Designing a minibinder against a Chloroflexota response regulatory protein

The binder covers a surface of helices and adjoining loops on a response regulatory domain-containing protein from Chloroflexota. Methionine, leucine and tyrosine side chains lie there among charged and polar ones. The 93-residue minibinder meets them with its second helix, a loop and its third strand.

Target sequence: MSALPEATQGQSSKLTEGNRVRKVLIAEDNPDLRNIFSRIFAHHKFEVAVAQNGMEALDQLADNCPDVLILDINMPQLNGLEVLSYIRKTPYLRSLKVIIVTGNSVAIDHPDAQQADLLLIKPISVNELITMAQRLIETL

Starting binder sequence: GELEVEFSRDGKKETLKLKNYEDLSPEEREEFVERIFEEAREQGIKLSEQMRRFLRKFVRNPENHKAGLVLPIEVEGADGRWTLTLTIRDPNQ

Modelled complex:
Amino acid sequence: MSALPEATQGQSSKLTEGNRVRKVLIAEDNPDLRNIFSRIFAHHKFEVAVAQNGMEALDQLADNCPDVLILDINMPQLNGLEVLSYIRKTPYLRSLKVIIVTGNSVAIDHPDAQQADLLLIKPISVNELITMAQRLIETL
Amino acid sequence: GELEVEFSRDGKKETLKLKNYEDLSPEEREEFVERIFEEAREQGIKLSEQMRRFLRKFVRNPENHKAGLVLPIEVEGADGRWTLTLTIRDPNQ
Repeated sequence: MSALPEATQGQSSKLTEGNRVRKVLIAEDNPDLRNIFSRIFAHHKFEVAVAQNGMEALDQLADNCPDVLILDINMPQLNGLEVLSYIRKTPYLRSLKVIIVTGNSVAIDHPDAQQADLLLIKPISVNELITMAQRLIETL
Repeated sequence: GELEVEFSRDGKKETLKLKNYEDLSPEEREEFVERIFEEAREQGIKLSEQMRRFLRKFVRNPENHKAGLVLPIEVEGADGRWTLTLTIRDPNQ
């Protein structure tokens, strides 16, 4: 399913979205997780940007809208729920798909967390993460 | 619309407002950016280069955000940690 746009590149050209490089922003303060997520997305041909905290994420989101954001809640200076609120109050980011990845299961019930497209509880399989990200940004 | 920038720490507050920003020139918006930076300096607050870039972008284009945005950001100062809160308001609500 997720490979159809690549396999049918001519069909995608009518939407001006065929074969274009998909972009991910990974907002995660744990450097080991940030690196692991970066590698899996790069392996799947995403253009990868990273942010070590919420402020870095907002600075980058002020410049452009990636296709998907992988967003940790527990970040210093500006937490992930505040980043999500910014995104949902910012119309030019309306197409951005947001996946929250958190170790805090209480966040599932938080009203602001419900504004995310998907919420995943750590630990997660990186293969599941990339699969879910691809599904969120693929439309057939 | 109105952009509010509040510096707060332990009950101490300093608030800057950019009113009717739809009617302001880019130069007037840049003057407000400089006011934010001067206020931070007066309070001993350190704004990273990244934070400065974000604030410029935010003040240059406040129309990019819906009324009701409240964005509290922790920043470091000489006396300790401050909160810099950015708020977009619709004064007609």

Every structure and every effect on binding described here comes from computation, not from measurement. Each design makes substitutions in the template, the best binder so far, which at first is the starting sequence.

Problem: What does H65D/K66S/G68R do in the binder's loop and third strand?

Solution: It comes out far behind in the prediction. In the template, binder His65 rests against target Tyr86 and hydrogen-bonds to Thr90, while binder Lys66 lies against target Lys89 and Pro91. The variant cannot be placed reliably, so its contacts are unknown and no single substitution can be blamed.

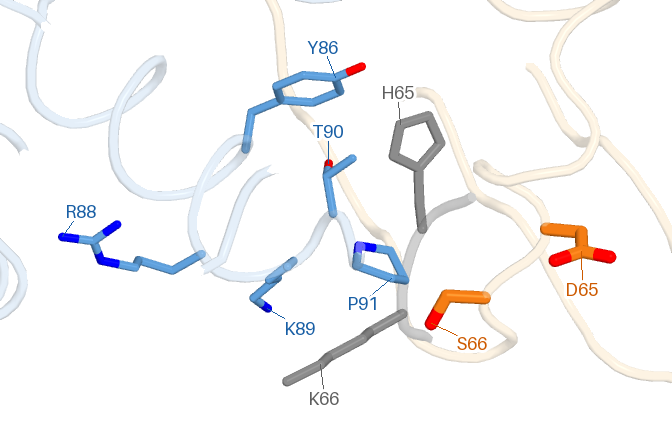
K66S and H65D near target Tyr86, Lys89, Thr90 and Pro91, with old side chains in gray, new ones in orange and target residues in blue. Dashes in these pictures mark polar contacts in a single prediction; the text goes by what most predictions agree on, which may be fewer bonds.

Problem: What follows from E74R, a charge reversal in the third strand?

Solution: It is predicted to strengthen binding. Binder Glu74 pairs with target Gln77 through the backbone. Arginine keeps that pairing and adds a hydrogen bond to the Gln77 backbone and a salt bridge to target Glu82. A positive charge probably suits this acidic neighbor better than a negative one. E74R joins the template.

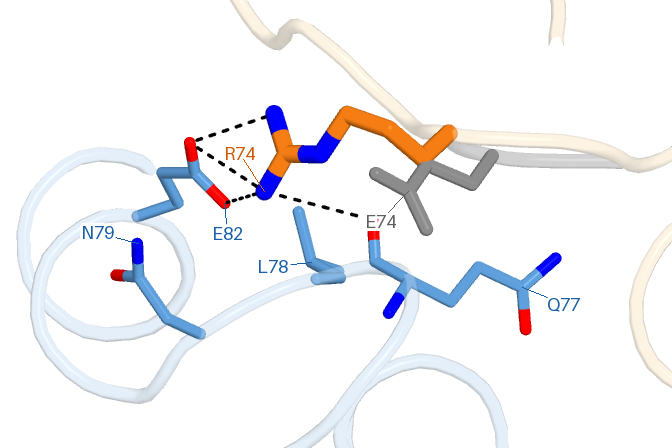
E74R beside target Gln77, Leu78, Asn79 and Glu82.

Problem: How does H65L/K66Q/P72N fare in the loop and third strand?

Solution: The modelled interface deteriorates sharply, and no dependable binding arrangement emerges. Leucine cannot reproduce the hydrogen bond from binder His65 to target Thr90, and the design also replaces the proline resting on target Glu82. Either change could matter, as could the lost lysine.

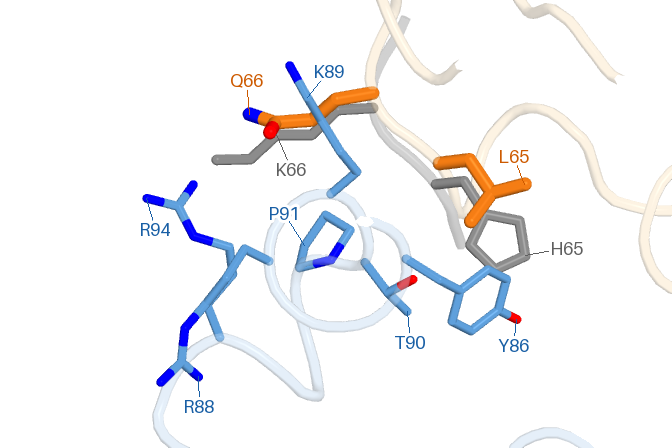
K66Q and H65L near target Tyr86, Lys89, Thr90 and Pro91.

Problem: What happens with K57Y/L69I/V75F, spanning the second helix and third strand?

Solution: Predicted binding weakens greatly. Binder Lys57 forms salt bridges with target Asp59 and Asp63, which tyrosine trades for a hydrogen bond to target Tyr92. Binder Ile69 and Phe75 keep their predecessors' neighbors, but binder His65 loses its hydrogen bond to target Thr90. The lost charge pairing is a plausible cause, though it is not isolated.

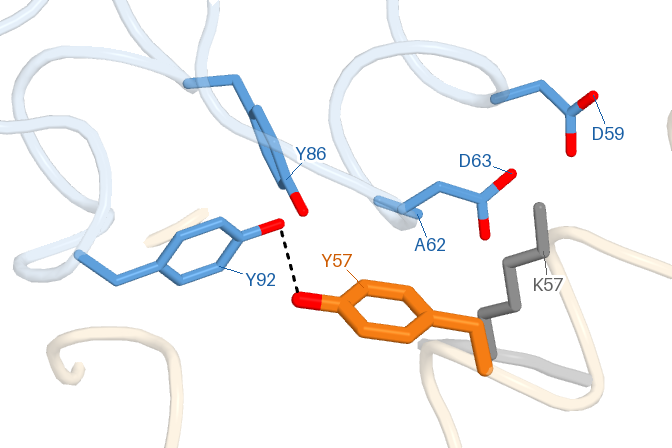
K57Y among target Asp59, Ala62, Asp63 and Tyr92.

Problem: Where does Q50A/L69V/I73Q, in the same helix and strand, leave the binder?

Solution: It ends up far behind in the prediction. In the template, binder Gln50 and Ile73 both touch target Met55, and binder Leu69 meets target Tyr86. Shorter side chains at 50 and 69 and a polar one at 73 may thin this packing, but the variant's placement is too uncertain to tell.

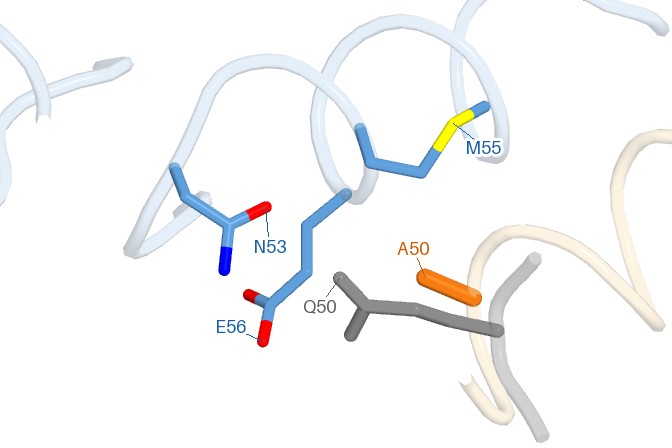
Q50A beside target Asn53, Met55 and Glu56.

Problem: What does L69R do alone in the third strand?

Solution: It is predicted to weaken binding severely. Binder Leu69 nestles against target Tyr86 and Lys89, whereas the arginine variant finds no convincing fit. A long, positive side chain probably matches this space poorly, particularly beside a lysine.

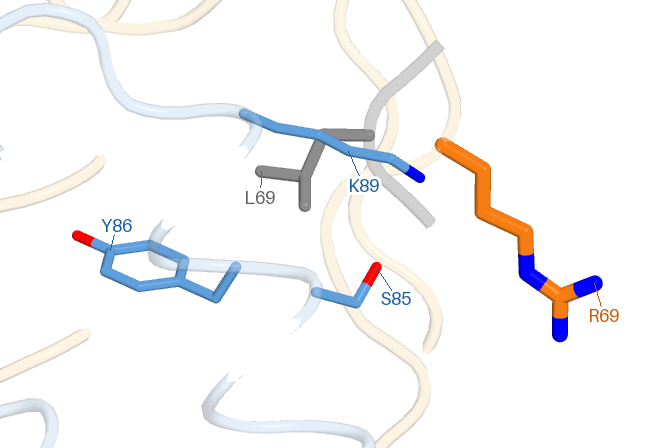
L69R beside target Ser85, Tyr86 and Lys89.

Problem: How does the third strand respond to R74T?

Solution: The modelled interface deteriorates greatly. Threonine preserves the backbone pairing with target Gln77 but loses arginine's extra hydrogen bond and the salt bridge to target Glu82. Binder Leu71 also leaves target Leu78. This suggests that arginine's reach and charge matter beyond the backbone pairing.

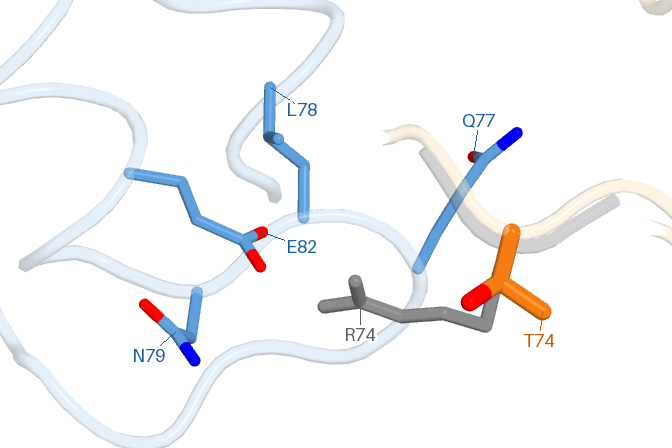
R74T near target Gln77, Leu78 and Glu82.

Problem: What is the effect of L71T, also in the third strand?

Solution: The design falls far behind in the prediction. Binder Leu71 sits among target Leu58, Leu78, Glu82 and Tyr86. Threonine is shorter and polar, so it probably fills this largely hydrophobic hollow poorly, although no reliable model of the complex confirms that.

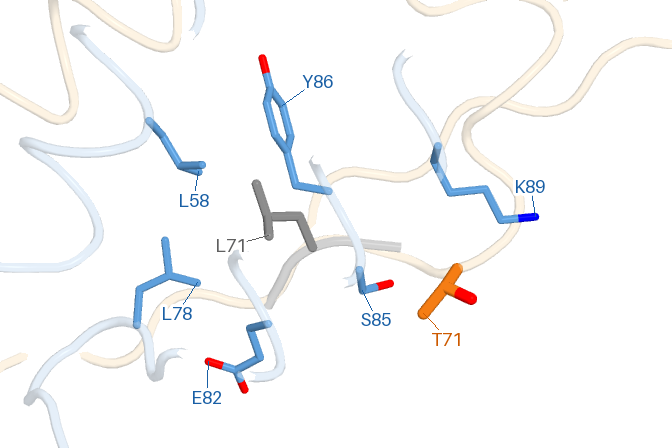
L71T, laid onto the template's pose, among target Leu58, Leu78, Glu82 and Tyr86.

Problem: What comes of Q50S/K66D/I73V, spread over helix, loop and strand?

Solution: The modelled interface improves. Binder Asp66 keeps the backbone hydrogen bond to target Lys89 and gains a salt bridge to target Arg94. Binder Ser50 still touches target Met55 and Glu56, while binder Val73 keeps Met55 but leaves target Gln77. Binder Arg53 and Phe54 also settle against target Asp59. An acid plausibly suits the basic patch facing the loop, but the credit belongs to the set, and all three substitutions join E74R in the template.

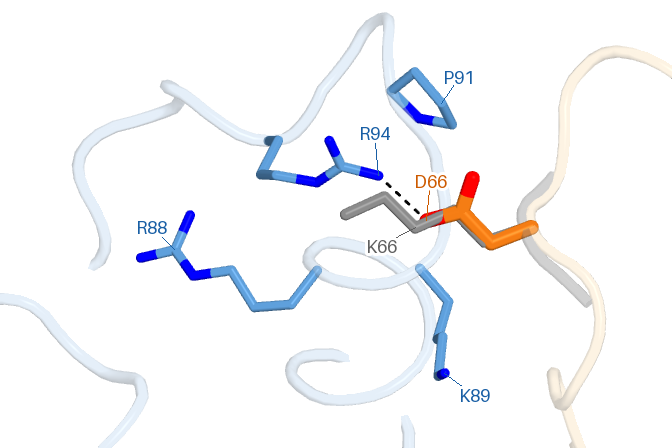
K66D near target Arg88, Lys89, Pro91 and Arg94.

Problem: How does F54L/N64W/R74A, across the same three segments, compare?

Solution: Binding is predicted to be much weaker, with no trustworthy placement on the target. Binder Phe54 spans target Met55, Leu58, Asp59 and Tyr86, a surface leucine may cover less well, and alanine at 74 cannot form the salt bridge to target Glu82. The part played by tryptophan, replacing an asparagine that only grazes the target, is unclear.

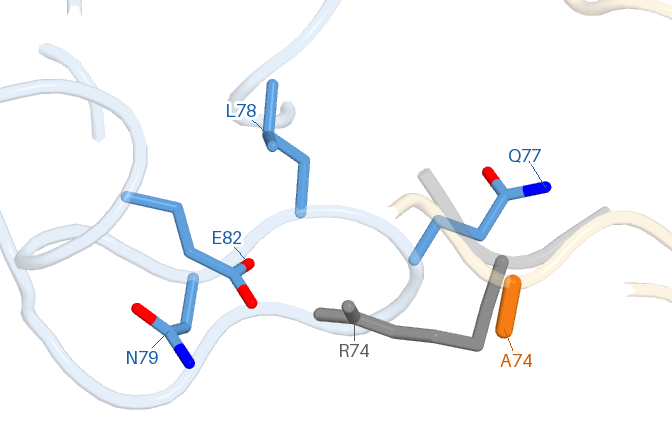
R74A, overlaid on the template's pose, near target Gln77 and Glu82.

Problem: What does K57R/L71N/P72L do to the helix and strand?

Solution: It comes out far behind in the prediction, and its contacts cannot be read with confidence. Arginine retains the charge facing target Asp59 and Asp63, but asparagine puts a polar group where binder Leu71 meets target Leu58, Leu78 and Tyr86. That echoes L71T, though the other substitutions may contribute.

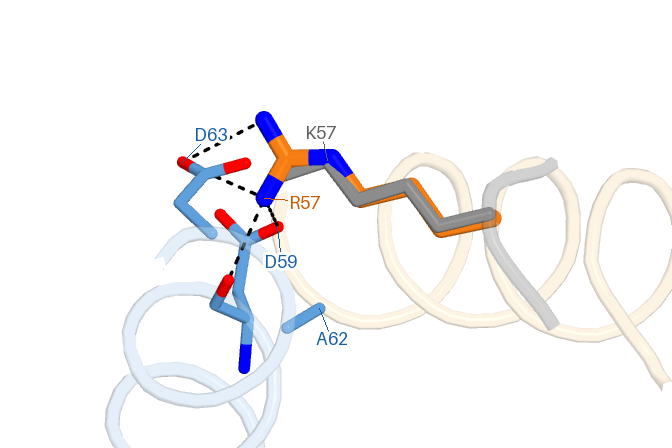
K57R beside target Asp59, Ala62 and Asp63.

Problem: What happens when L69F puts an aromatic ring on the third strand?

Solution: The modelled interface deteriorates markedly. Phenylalanine still touches target Tyr86 and Lys89, but binder Asp66 loses its backbone hydrogen bond and packing with Lys89, and binder Leu71 leaves target Leu58. The larger ring seems to displace its neighbors, so hydrophobicity alone is probably not enough here.

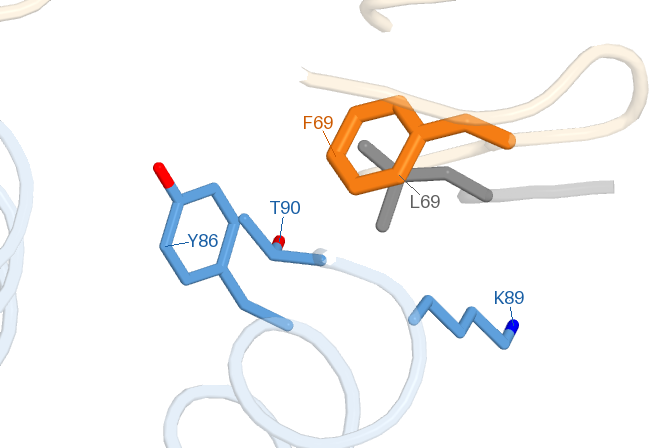
L69F beside target Tyr86, Lys89 and Thr90.

Problem: How does H65Y/V73F/R74E fare in the loop and strand?

Solution: It is predicted to weaken binding. Binder Tyr65 hydrogen-bonds to target Tyr86 instead of Thr90, and binder Phe73 reaches beyond target Met55 to Leu58 and Leu78. However, binder Glu74 gives up the salt bridge to target Glu82, and binder Ser50 loses its packing. These losses apparently outweigh the added hydrophobic contact.

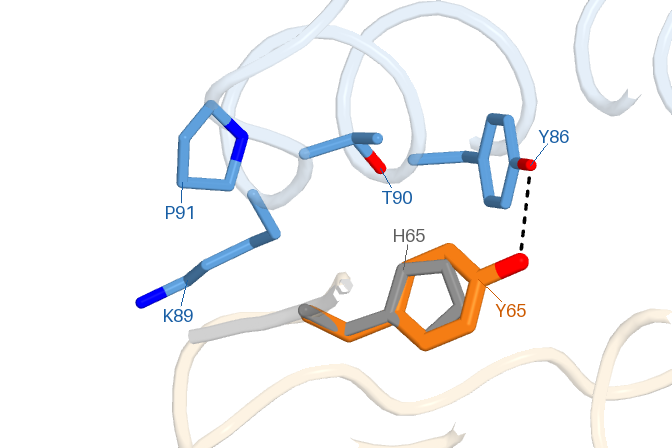
H65Y near target Tyr86, Lys89, Thr90 and Pro91.

Problem: What results from T15V/P62A/H65P, in the second strand and the loop?

Solution: The design comes out behind in the prediction. Binder positions 15 and 62 make no lasting target contact before or after. Proline at 65 gives up histidine's contacts with target Tyr86 and Thr90 and only brushes Lys89, while binder Asp66 slips off target Lys89 and Pro91. Moving a proline within the loop may reshape it.

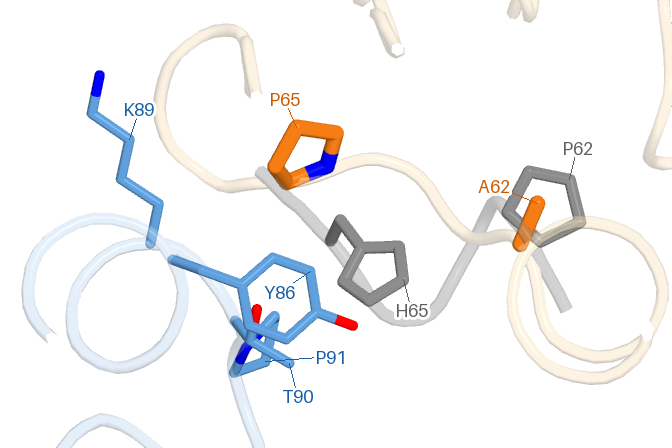
H65P and P62A with target Tyr86, Lys89, Thr90 and Pro91.

Problem: What is the effect of F54E/F58Y/L69I on the helix and third strand?

Solution: Predicted binding drops steeply, leaving no credible bound arrangement. Glutamate replaces the binder ring that covers target Met55, Leu58 and Tyr86, and would bring a negative charge close to target Asp59. This mismatch is a likely contributor, but it cannot be separated from the other substitutions.

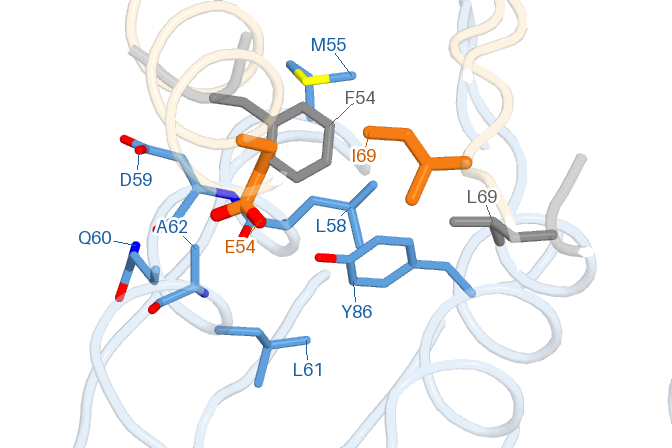
F54E and L69I, laid onto the template's pose, near target Met55, Leu58, Asp59 and Tyr86.

Problem: What does lengthening a loop side chain through D66E do?

Solution: The prediction is essentially level, and the template keeps aspartate. Glutamate makes the same backbone hydrogen bond to target Lys89, the same packing and the same salt bridge to target Arg94. The position appears to accept either acid.

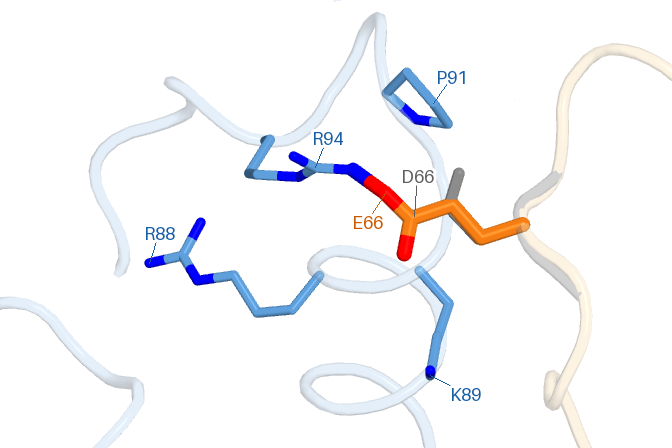
D66E near target Arg88, Lys89, Pro91 and Arg94.

Problem: Where does M51L/H65N/R74Y, in helix, loop and strand, leave the design?

Solution: The modelled interface deteriorates sharply, and the binder shifts on the target. Binder Leu51 still meets target Met55. Binder Asn65 keeps the hydrogen bond to target Thr90 but lacks histidine's packing, and binder Tyr74 makes no salt bridge to target Glu82. Both losses may contribute.

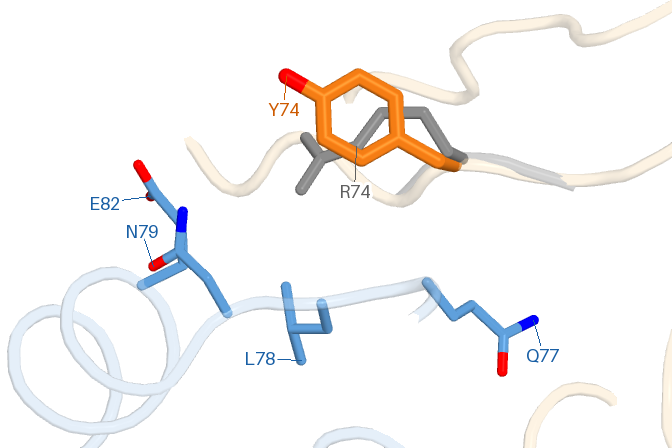
R74Y beside target Gln77, Leu78, Asn79 and Glu82.

Problem: How does L71I/R74E/R81Q fare in the third and fourth strands?

Solution: It lands far behind in the prediction. Binder Ile71 keeps leucine's partners, and position 81 has no steady target contact. Binder Glu74 again loses the salt bridge to target Glu82, a probable cost, but the contacts do not explain why this design falls further than H65Y/V73F/R74E.

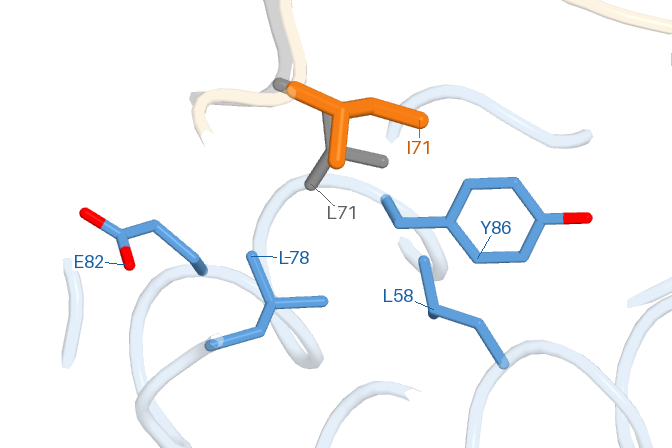
L71I among target Leu58, Leu78, Glu82 and Tyr86.

The best design overall carries Q50S/K66D/I73V/E74R. It comes out far ahead of the starting binder in the prediction, and its interface is modelled with confidence.

Final binder sequence: GELEVEFSRDGKKETLKLKNYEDLSPEEREEFVERIFEEAREQGIKLSESMRRFLRKFVRNPENHDAGLVLPVRVEGADGRWTLTLTIRDPNQ

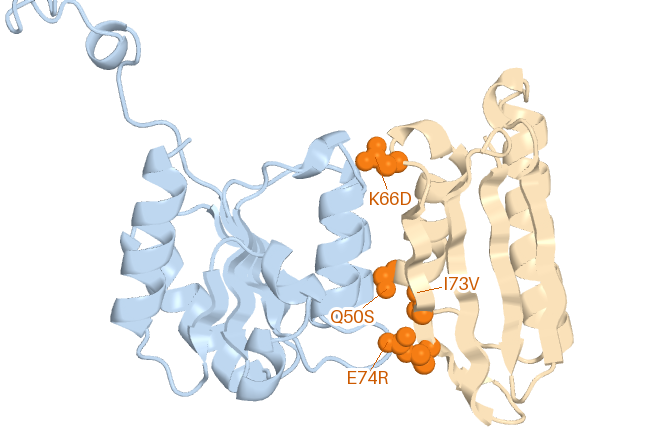
The final complex, with the target in pale blue, the binder in pale orange and side chains that differ from the start as orange spheres.

The predictions favor a closely fitted hydrophobic center, with binder Phe54, Leu69 and Leu71 together covering target Met55, Leu58, Leu78 and Tyr86. Single substitutions support leucine at both 69 and 71, while the case for phenylalanine at 54 rests on its contacts and on combined changes. Nearby, serine at 50 and valine at 73 are accommodated against target Met55.

Around that center, the predictions favor complementary charges. The clearest is arginine at binder position 74, which reaches target Glu82 while its backbone pairs with target Gln77. Less directly supported are an acid at binder position 66 facing target Arg94, lysine at 57 facing target Asp59 and Asp63, and histidine at 65 for both packing and a hydrogen bond to target Thr90. They argue against a positive charge or a bulky ring at 69, small polar side chains at 71, giving up arginine at 74, and loop changes that break the backbone hydrogen bond to target Lys89.